A nanobody against a bacterial PTS EIIA domain

Our target is a bacterial PTS EIIA type-2 domain-containing protein, from a family that relays phosphate during sugar uptake.

Target sequence: MINDIKWVQAQREATDWRQAVEIATRPLVAYGAAQPCYVNGIIENTLNWGPYYLIAPGIALPHARPEQGANYNQVSITTLRTPVAFGNEECDPVWLLLCVSATDPRQRTYFDHSAHQPVY

The site is a largely hydrophobic stretch of strands and the loops around it. Our binder is a 123-residue nanobody, and both chains are numbered sequentially, without an antibody numbering scheme.

Starting design: QVQLVESGGGLVQAGGSLRLSCAASGRTFGLVIMAWFRQAPGKEREFVAAVLVIGHIPYADSVKGRFTISRDNAKNTVFLQMNSLKPEDTAVYYCAALELTLRAGSFEYYLYWGQGTQVTVSS

Folding the sequences together gives this model.
């Protein structure tokens, strides 16, 4: 999946979460995995539902529904020189974006439940 | 499934060094990132350093120049060499791994955490 450097963007600078999403989506659009409108879908979903794609401290998986412009399954990796806030106290600030284009709307998040929360 | 085991924590004087290890076992061929996080008492867990599958190595600004992450490709083991340690580096250090897999037009991701290893830096 991530088998080519064209999907990787290192040490980029973004002023806010919208620009971070725009930057992270660029390789997907440039190489046809997503349509240009896909980034707008991610932004609109974030404004309507909050940053639902934050999965761990500093890590986001920005994505939208397939009908919002996904052409084929692909992931881009973007690291930020200066982390940016997305508005989630537990996960902010974000330094790593794995922007996902997926043609199946059912994306699953799995955590190892055997790992203990340090705050008990 | 993937299990992560950290080791190498301990008590050290300021200015000293420690080397942490994280060994990944199980079905490790889908791991795209191995990373170190840390959590000080009463604070949020924060990113420290990562090794991406394509060799890119980001560091948090607070540790650049002092910490070095490396990977043993043969064993799926990641090391964190911590030099010039400061009292503010005191935390539980966690190894994390992100698995990404593509299945029949969908993808799945799993985030795995180790149990953590305590690092205490005395002034």
């Amino acid at each position: 999946m991530i088998n080519d450097i064209k999907w990787v963007q290192a040490q980029r600078e973004a002023t806010d979460w919208r620009q971070a999403v725009e930057i992270a989506t660029r390789p997907l659009v440039a190489y046809g995995a997503a349509q240009p409108c896909y980034v707008n879908g991610i932004i609109e979903n974030t404004l309507n539902w909050g940053p639902y794609y934050l999965i761990a401290p500093g890590i986001a998986l920005p994505h939208a529904r397939p009908e919002q412009g996904a052409n084929y399954n692909q992931v881009s990796i973007t690291t930020l020189r200066t982390p940016v806030a997305f508005g989630n106290e537990e996960c902010d600030p974000v330094w790593l974006l794995l922007c996902v284009s997926a043609t199946d709307p059912r994306q699953r998040t799995y955590f190892d439940h055997s790992a203990h929360q340090p705050v008990y | 499934q993937v299990q992560l085991v950290e080791s190498g924590g301990g008590l050290v004087q300021a200015g000293g060094s420690l080397r942490l290890s994280c060994a990944a076992s199980g079905r490790t061929f889908g791991l795209v990132i191995m990373a170190w996080f840390r959590q000080a008492p009463g604070k949020e867990r924060e990113f420290v350093a990562a090794v991406l599958v394509i060799g890119h190595i980001p560091y948090a600004d607070s540790v650049k120049g002092r910490f070095t992450i490396s990977r043993d490709n043969a064993k799926n083991t990641v090391f964190l060499q911590m030099n010039s340690l400061k009292p503010e580096d005191t935390a539980v250090y966690y190894c994390a791994a992100l698995e990404l897999t593509l299945r029949a037009g969908s993808f799945e991701y799993y985030l795995y955490w180790g149990q953590g290893t305590q690092v205490t830096v005395s002034s």

At the outset, the binder's CDR2 lies against the target's Val8, Ile77 and Trp95, while CDR3 reaches Ile55, Leu61, Val75 and Val100. Every structure and effect we will discuss comes from computation, and none from experiment.

Variant 1. We change the binder's Ile54 to Val, in CDR2, and binding is predicted to be about equivalent to that of the starting design. Valine is one carbon shorter but still rests against the target's Val8, so either branched side chain seems adequate here. Some CDR3 contacts rearrange, and we keep isoleucine.

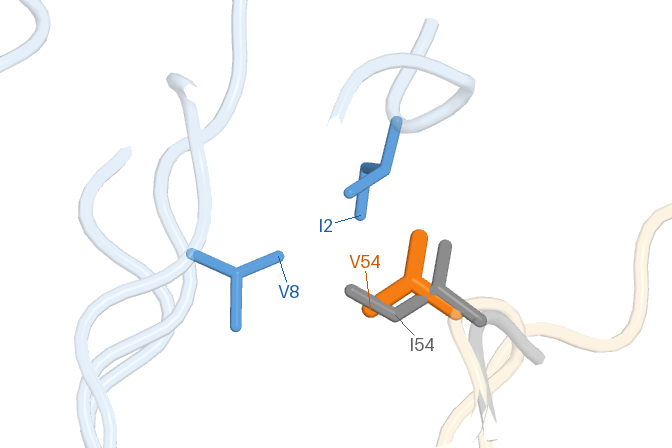
Ile54 to Val beside the target's Ile2 and Val8, with the old side chain gray, the new one orange and target residues blue. Throughout, dashed lines are the polar contacts of just the one model drawn; the description keeps to bonds found in a majority of the models.

Variant 2. Next come two CDR3 substitutions, Leu102 to Ile and Glu108 to Ser, and predicted affinity increases. Leucine touched the target's Met1 and Asn73; in a shifted pose, isoleucine also reaches Gln74, Val100 and Ala102. Glutamate only grazed the target's Arg108 and Tyr110, and serine makes no lasting contact. Isoleucine's branching may fit this surface better, but we cannot divide the credit between the substitutions. Both go forward in the best design so far.

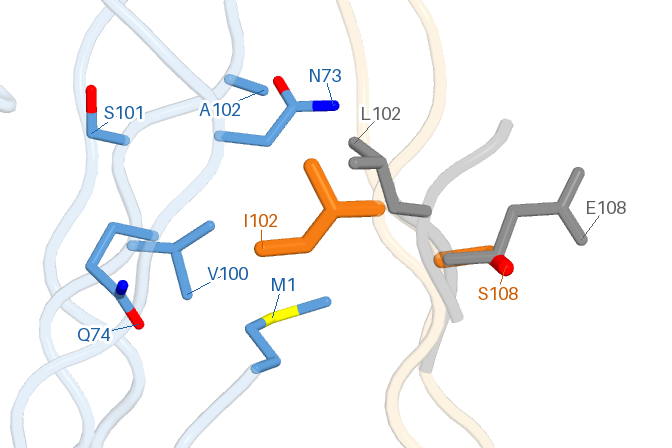
Leu102 to Ile and Glu108 to Ser, with the old binder overlaid on the new pose and the target's Met1, Asn73, Gln74, Val100 and Ala102 shown.

Variant 3. Carrying Ser106 to Asp in CDR3, the modelled complex appears less stable than the best design so far. Serine merely brushed the target's Ala102, whereas aspartate forms a salt bridge with the target's Arg106. However, the pose moves, and the binder's Leu98 and Ile102 lose the target's Leu98 and Gln74, respectively. The charge pair may not repay that lost packing. Serine stays.

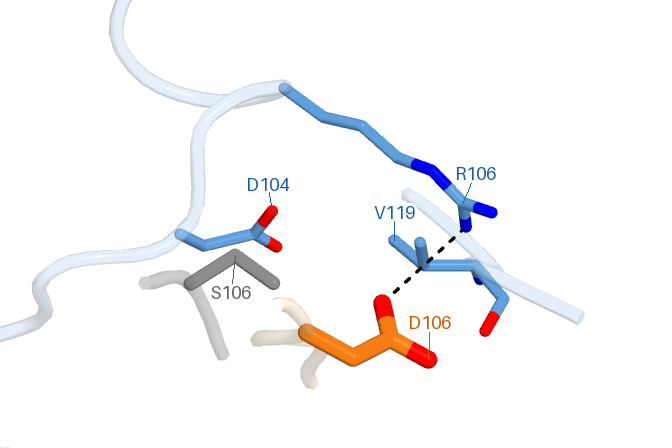
Ser106 to Asp near the target's Asp104 and Arg106, with the old binder overlaid on the new pose.

Variant 4. Now we change the neighbouring Gly105 to Leu, and binding is predicted to be worse. Glycine made a backbone-to-backbone hydrogen bond with the target's Thr103. Leucine loses it and only skims Thr103, Asp104 and Gln107. Glycine allows backbone angles that other residues find costly, and the loop may need that freedom. We retain it.

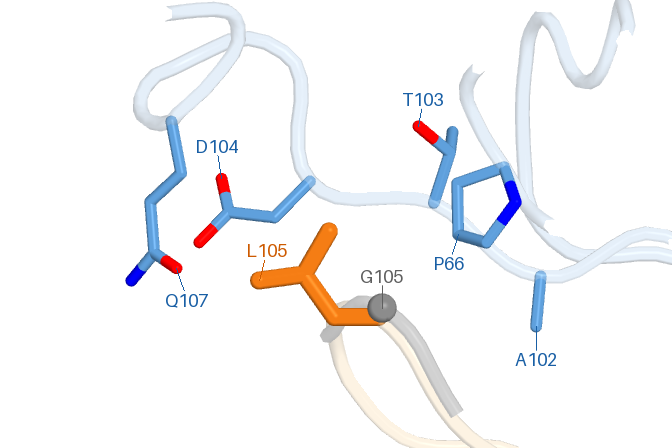
Gly105 to Leu beside the target's Thr103, Asp104 and Gln107.

Variant 5. With Phe107 to Val, also in CDR3, predicted affinity decreases. The phenylalanine ring lay against both His63 and Val100 of the target, but valine reaches only Val100, and the pose shifts. A short side chain probably leaves this space underfilled, so the ring remains.

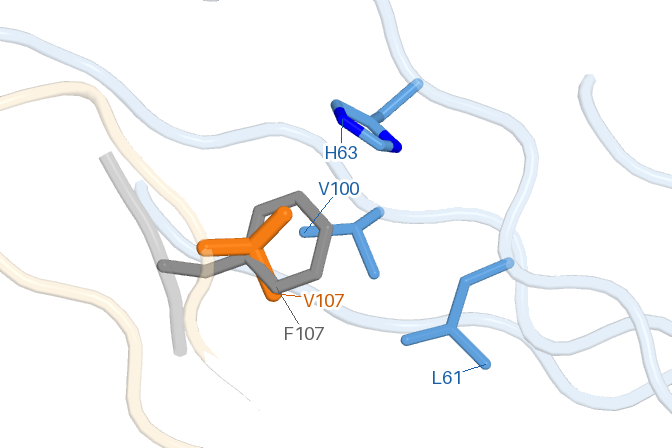
Phe107 to Val among the target's Leu61, His63 and Val100.

Variant 6. Carrying Phe107 to Tyr, the modelled complex appears less stable than the best design so far. Tyrosine keeps the target's His63 and Val100, adds Leu61 and hydrogen-bonds to His63, although the two chains' Leu98 residues part. The local gains do not explain the result; perhaps burying a hydroxyl costs more than its bond returns. We keep phenylalanine.

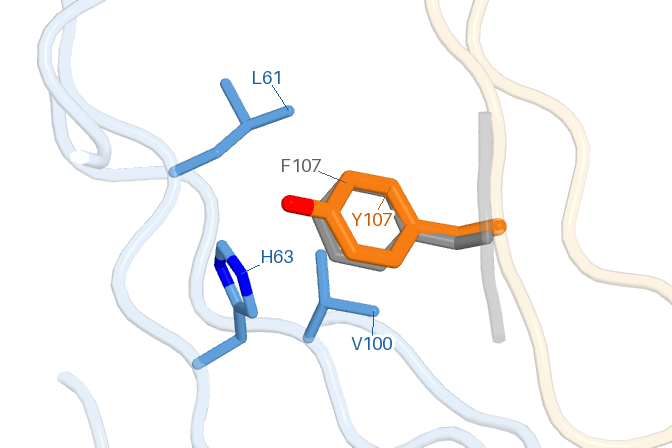
Phe107 to Tyr among the target's Leu61, His63 and Val100.

Variant 7. We change Tyr109 to Lys in CDR3, and binding is computed to be worse. Both side chains touch the target's Ile55 and Leu61, but a flexible, charged chain is probably a poorer cover for these hydrophobic residues than a broad ring. CDR2 also loses contact with the target's Ile2 and Ile77, while CDR3 picks up contacts elsewhere. Tyrosine stays.

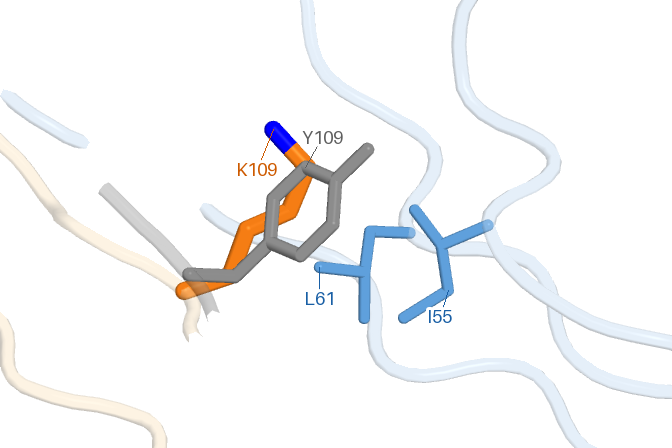
Tyr109 to Lys against the target's Ile55 and Leu61.

Variant 8. As a result of Gly105 to Ser, predicted affinity falls. The backbone bond to the target's Thr103 disappears, serine has only glancing contact with Asn73 and Asp104, and the shifted pose gives up packing against the target's Ile77 and Leu98. Since a small side chain fares poorly just as a large one does, we can infer that backbone shape matters here. Glycine remains.

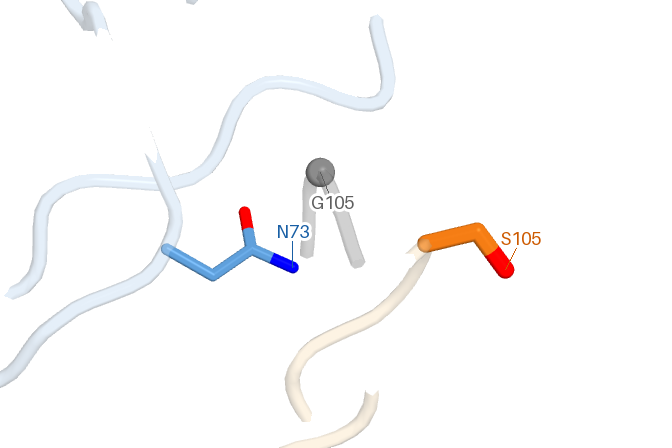
Gly105 to Ser near the target's Asn73, with the old binder overlaid on the new pose.

Variant 9. Carrying Pro58 to Arg in CDR2, the modelled complex appears more stable than the best design so far. Proline rested against the target's Trp95. Arginine preserves that contact and adds hydrogen bonds to the backbone of Leu80 and Arg81, plausibly because its long stem can lie along the ring while its tip reaches carbonyl oxygens. As the pose adjusts, the binder's Ala50 and Leu52 also meet Trp95, though some contacts with the target's Ile2, Ile77 and Leu98 go. We carry Arg58 forward.

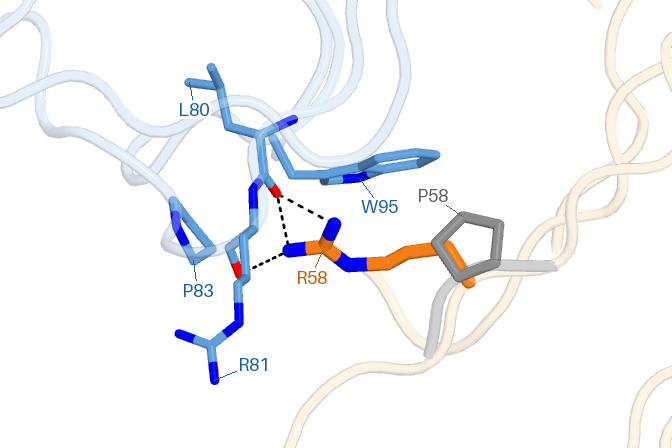
Pro58 to Arg with the target's Leu80, Arg81 and Trp95, the old binder overlaid on the new pose.

Variant 10. We try Phe107 to Tyr with Arg58 now present, and binding is predicted to be far worse. In this pose phenylalanine touches the target's Val100 and Ala102. Tyrosine trades Ala102 for Gln107, and the binder's Leu52 loses the target's Trp95. These modest changes hardly explain so large a drop, but the hydroxyl is now disfavored in two backgrounds. Phenylalanine stays.

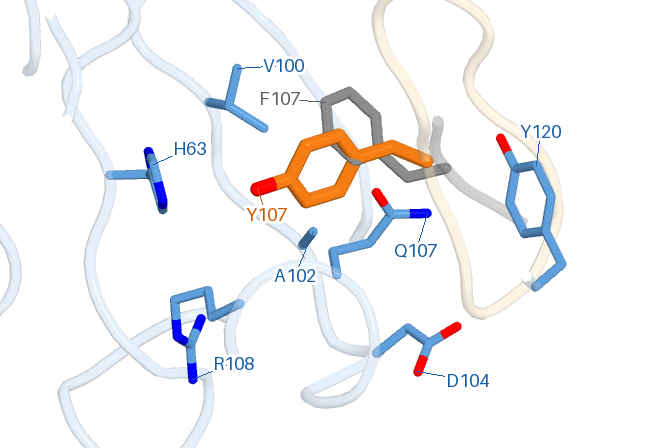
Phe107 to Tyr near the target's His63, Val100, Ala102 and Gln107.

Variant 11. With the binder's Leu98 to Tyr in CDR3, predicted affinity drops steeply. Leucine sat against the target's Ile55. The variant cannot be placed reliably on the target, so we have no new contacts to read. A larger, rigid ring may simply not fit here, and we keep leucine.

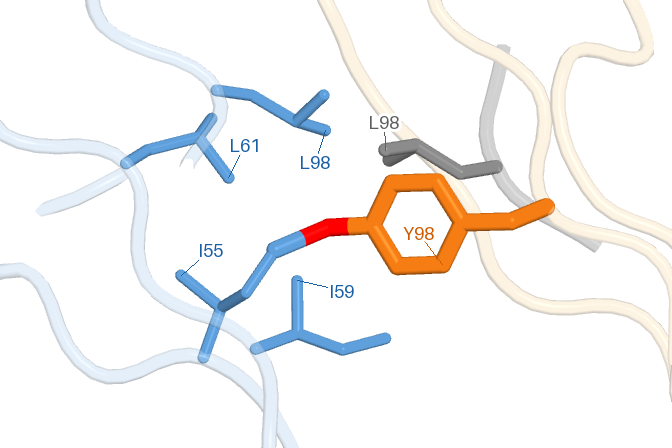
Leu98 to Tyr beside the target's Ile55, Ile59, Leu61 and Leu98.

Variant 12. Carrying Tyr109 to Asn, the modelled complex appears far less stable than the best design so far. Tyrosine covered the target's Ile55, Leu61 and Gln107, and hydrogen-bonded to the last. Asparagine retains only Leu61, though it forms hydrogen bonds to the target's Thr109 and the backbone of Arg108. Together with the lysine result, this suggests that the patch needs a broad hydrophobic face, so tyrosine remains.

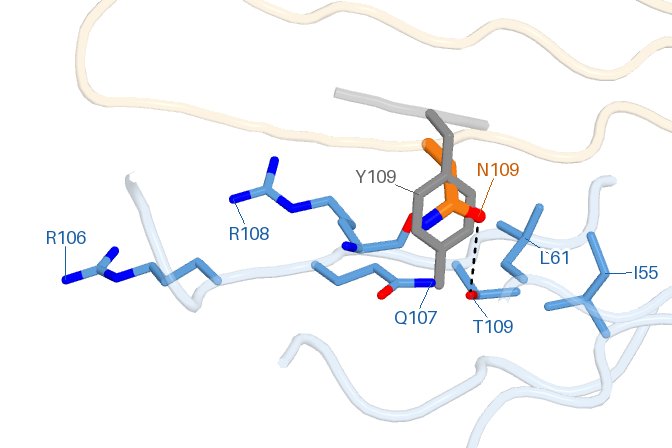
Tyr109 to Asn with the target's Ile55, Leu61, Gln107, Arg108 and Thr109.

Variant 13. We change Ser106 to Arg, and binding is predicted to be roughly unchanged. Serine by now just grazes the target's Asn73, while arginine reaches Tyr110. The pose shifts, costing the binder's Ile102 its contact with Val75 and its Arg103 a backbone hydrogen bond to Asn73. Gain and loss may cancel, and we stay with serine.

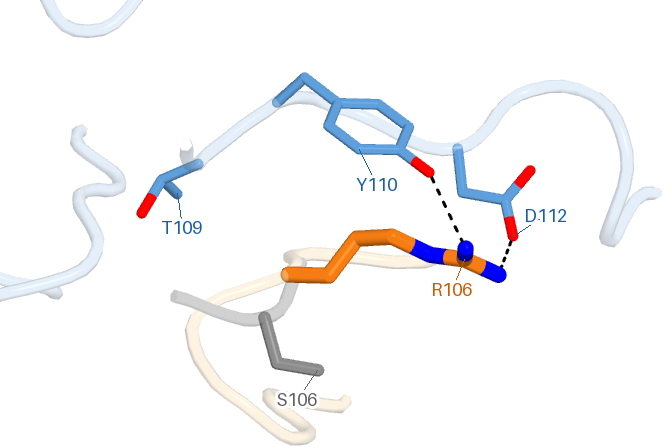
Ser106 to Arg near the target's Thr109, Tyr110 and Asp112, with the old binder overlaid on the new pose.

Variant 14. As a result of Leu100 to Ser and Arg103 to Ser, both in CDR3, predicted affinity falls sharply. Leucine lay against the target's Val75, and arginine made that backbone hydrogen bond to Asn73. No trustworthy arrangement of the complex emerges. Losing hydrophobic bulk at Val75 is a plausible cause, but neither substitution is tested alone, and neither is kept.

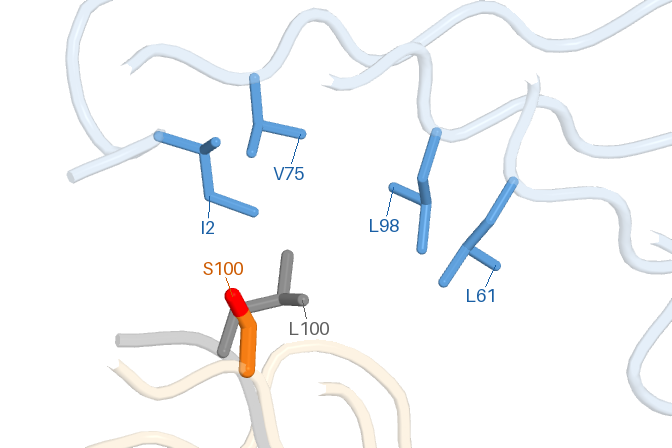
Leu100 to Ser near the target's Ile2, Leu61, Val75 and Leu98.

Variant 15. Carrying Ser106 to Pro, the modelled complex appears more stable than the best design so far. Where serine scarcely met the target, proline nestles against its Asp104, Arg106 and Gln107. In the shifted pose, the binder's Ile102 and Gly105 make backbone hydrogen bonds to Asn73, replacing the one from Arg103, and Phe107 makes one to Gln107. Proline restricts the backbone and may hold the loop in a useful shape, which aspartate and arginine would not enforce. We keep it.

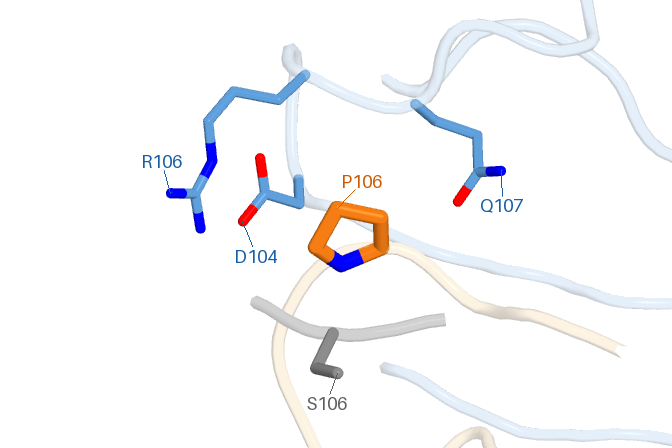
Ser106 to Pro against the target's Asp104, Arg106 and Gln107, with the old binder overlaid on the new pose.

That gives us the best design overall, combining Pro58 to Arg, Leu102 to Ile, Ser106 to Pro and Glu108 to Ser. It is predicted to bind far better than the starting design, with a confidently modelled interface.

Final design: QVQLVESGGGLVQAGGSLRLSCAASGRTFGLVIMAWFRQAPGKEREFVAAVLVIGHIRYADSVKGRFTISRDNAKNTVFLQMNSLKPEDTAVYYCAALELTIRAGPFSYYLYWGQGTQVTVSS

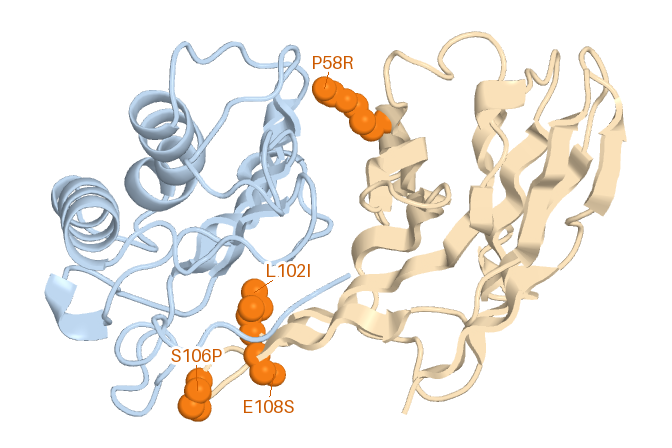
The whole final complex, with the target pale blue, the binder pale orange and side chains that differ from the start as orange spheres.

So what does this target want? The predictions favor surrounding its Trp95 with the binder's Ile33, Phe47, Ala50, Leu52 and Arg58, with the arginine also bonding to the nearby target backbone. Against the target's Val8, either isoleucine or valine serves at binder position 54.

In CDR3, they favor aliphatic side chains at 98, 100 and 102, facing the target's Ile55, Val75 and Met1, although the evidence for 100 and 102 comes from paired substitutions. They favor glycine then proline at 105 and 106, phenylalanine at 107 against the target's Val100, and tyrosine at 109 over its Ile55 and Leu61.

They argue against tyrosine at 98, leucine or serine at 105, aspartate at 106, valine or tyrosine at 107, and lysine or asparagine at 109. In these models, a new salt bridge or hydrogen bond is no guarantee of improvement, and hydrophobic fit and loop shape appear to come first.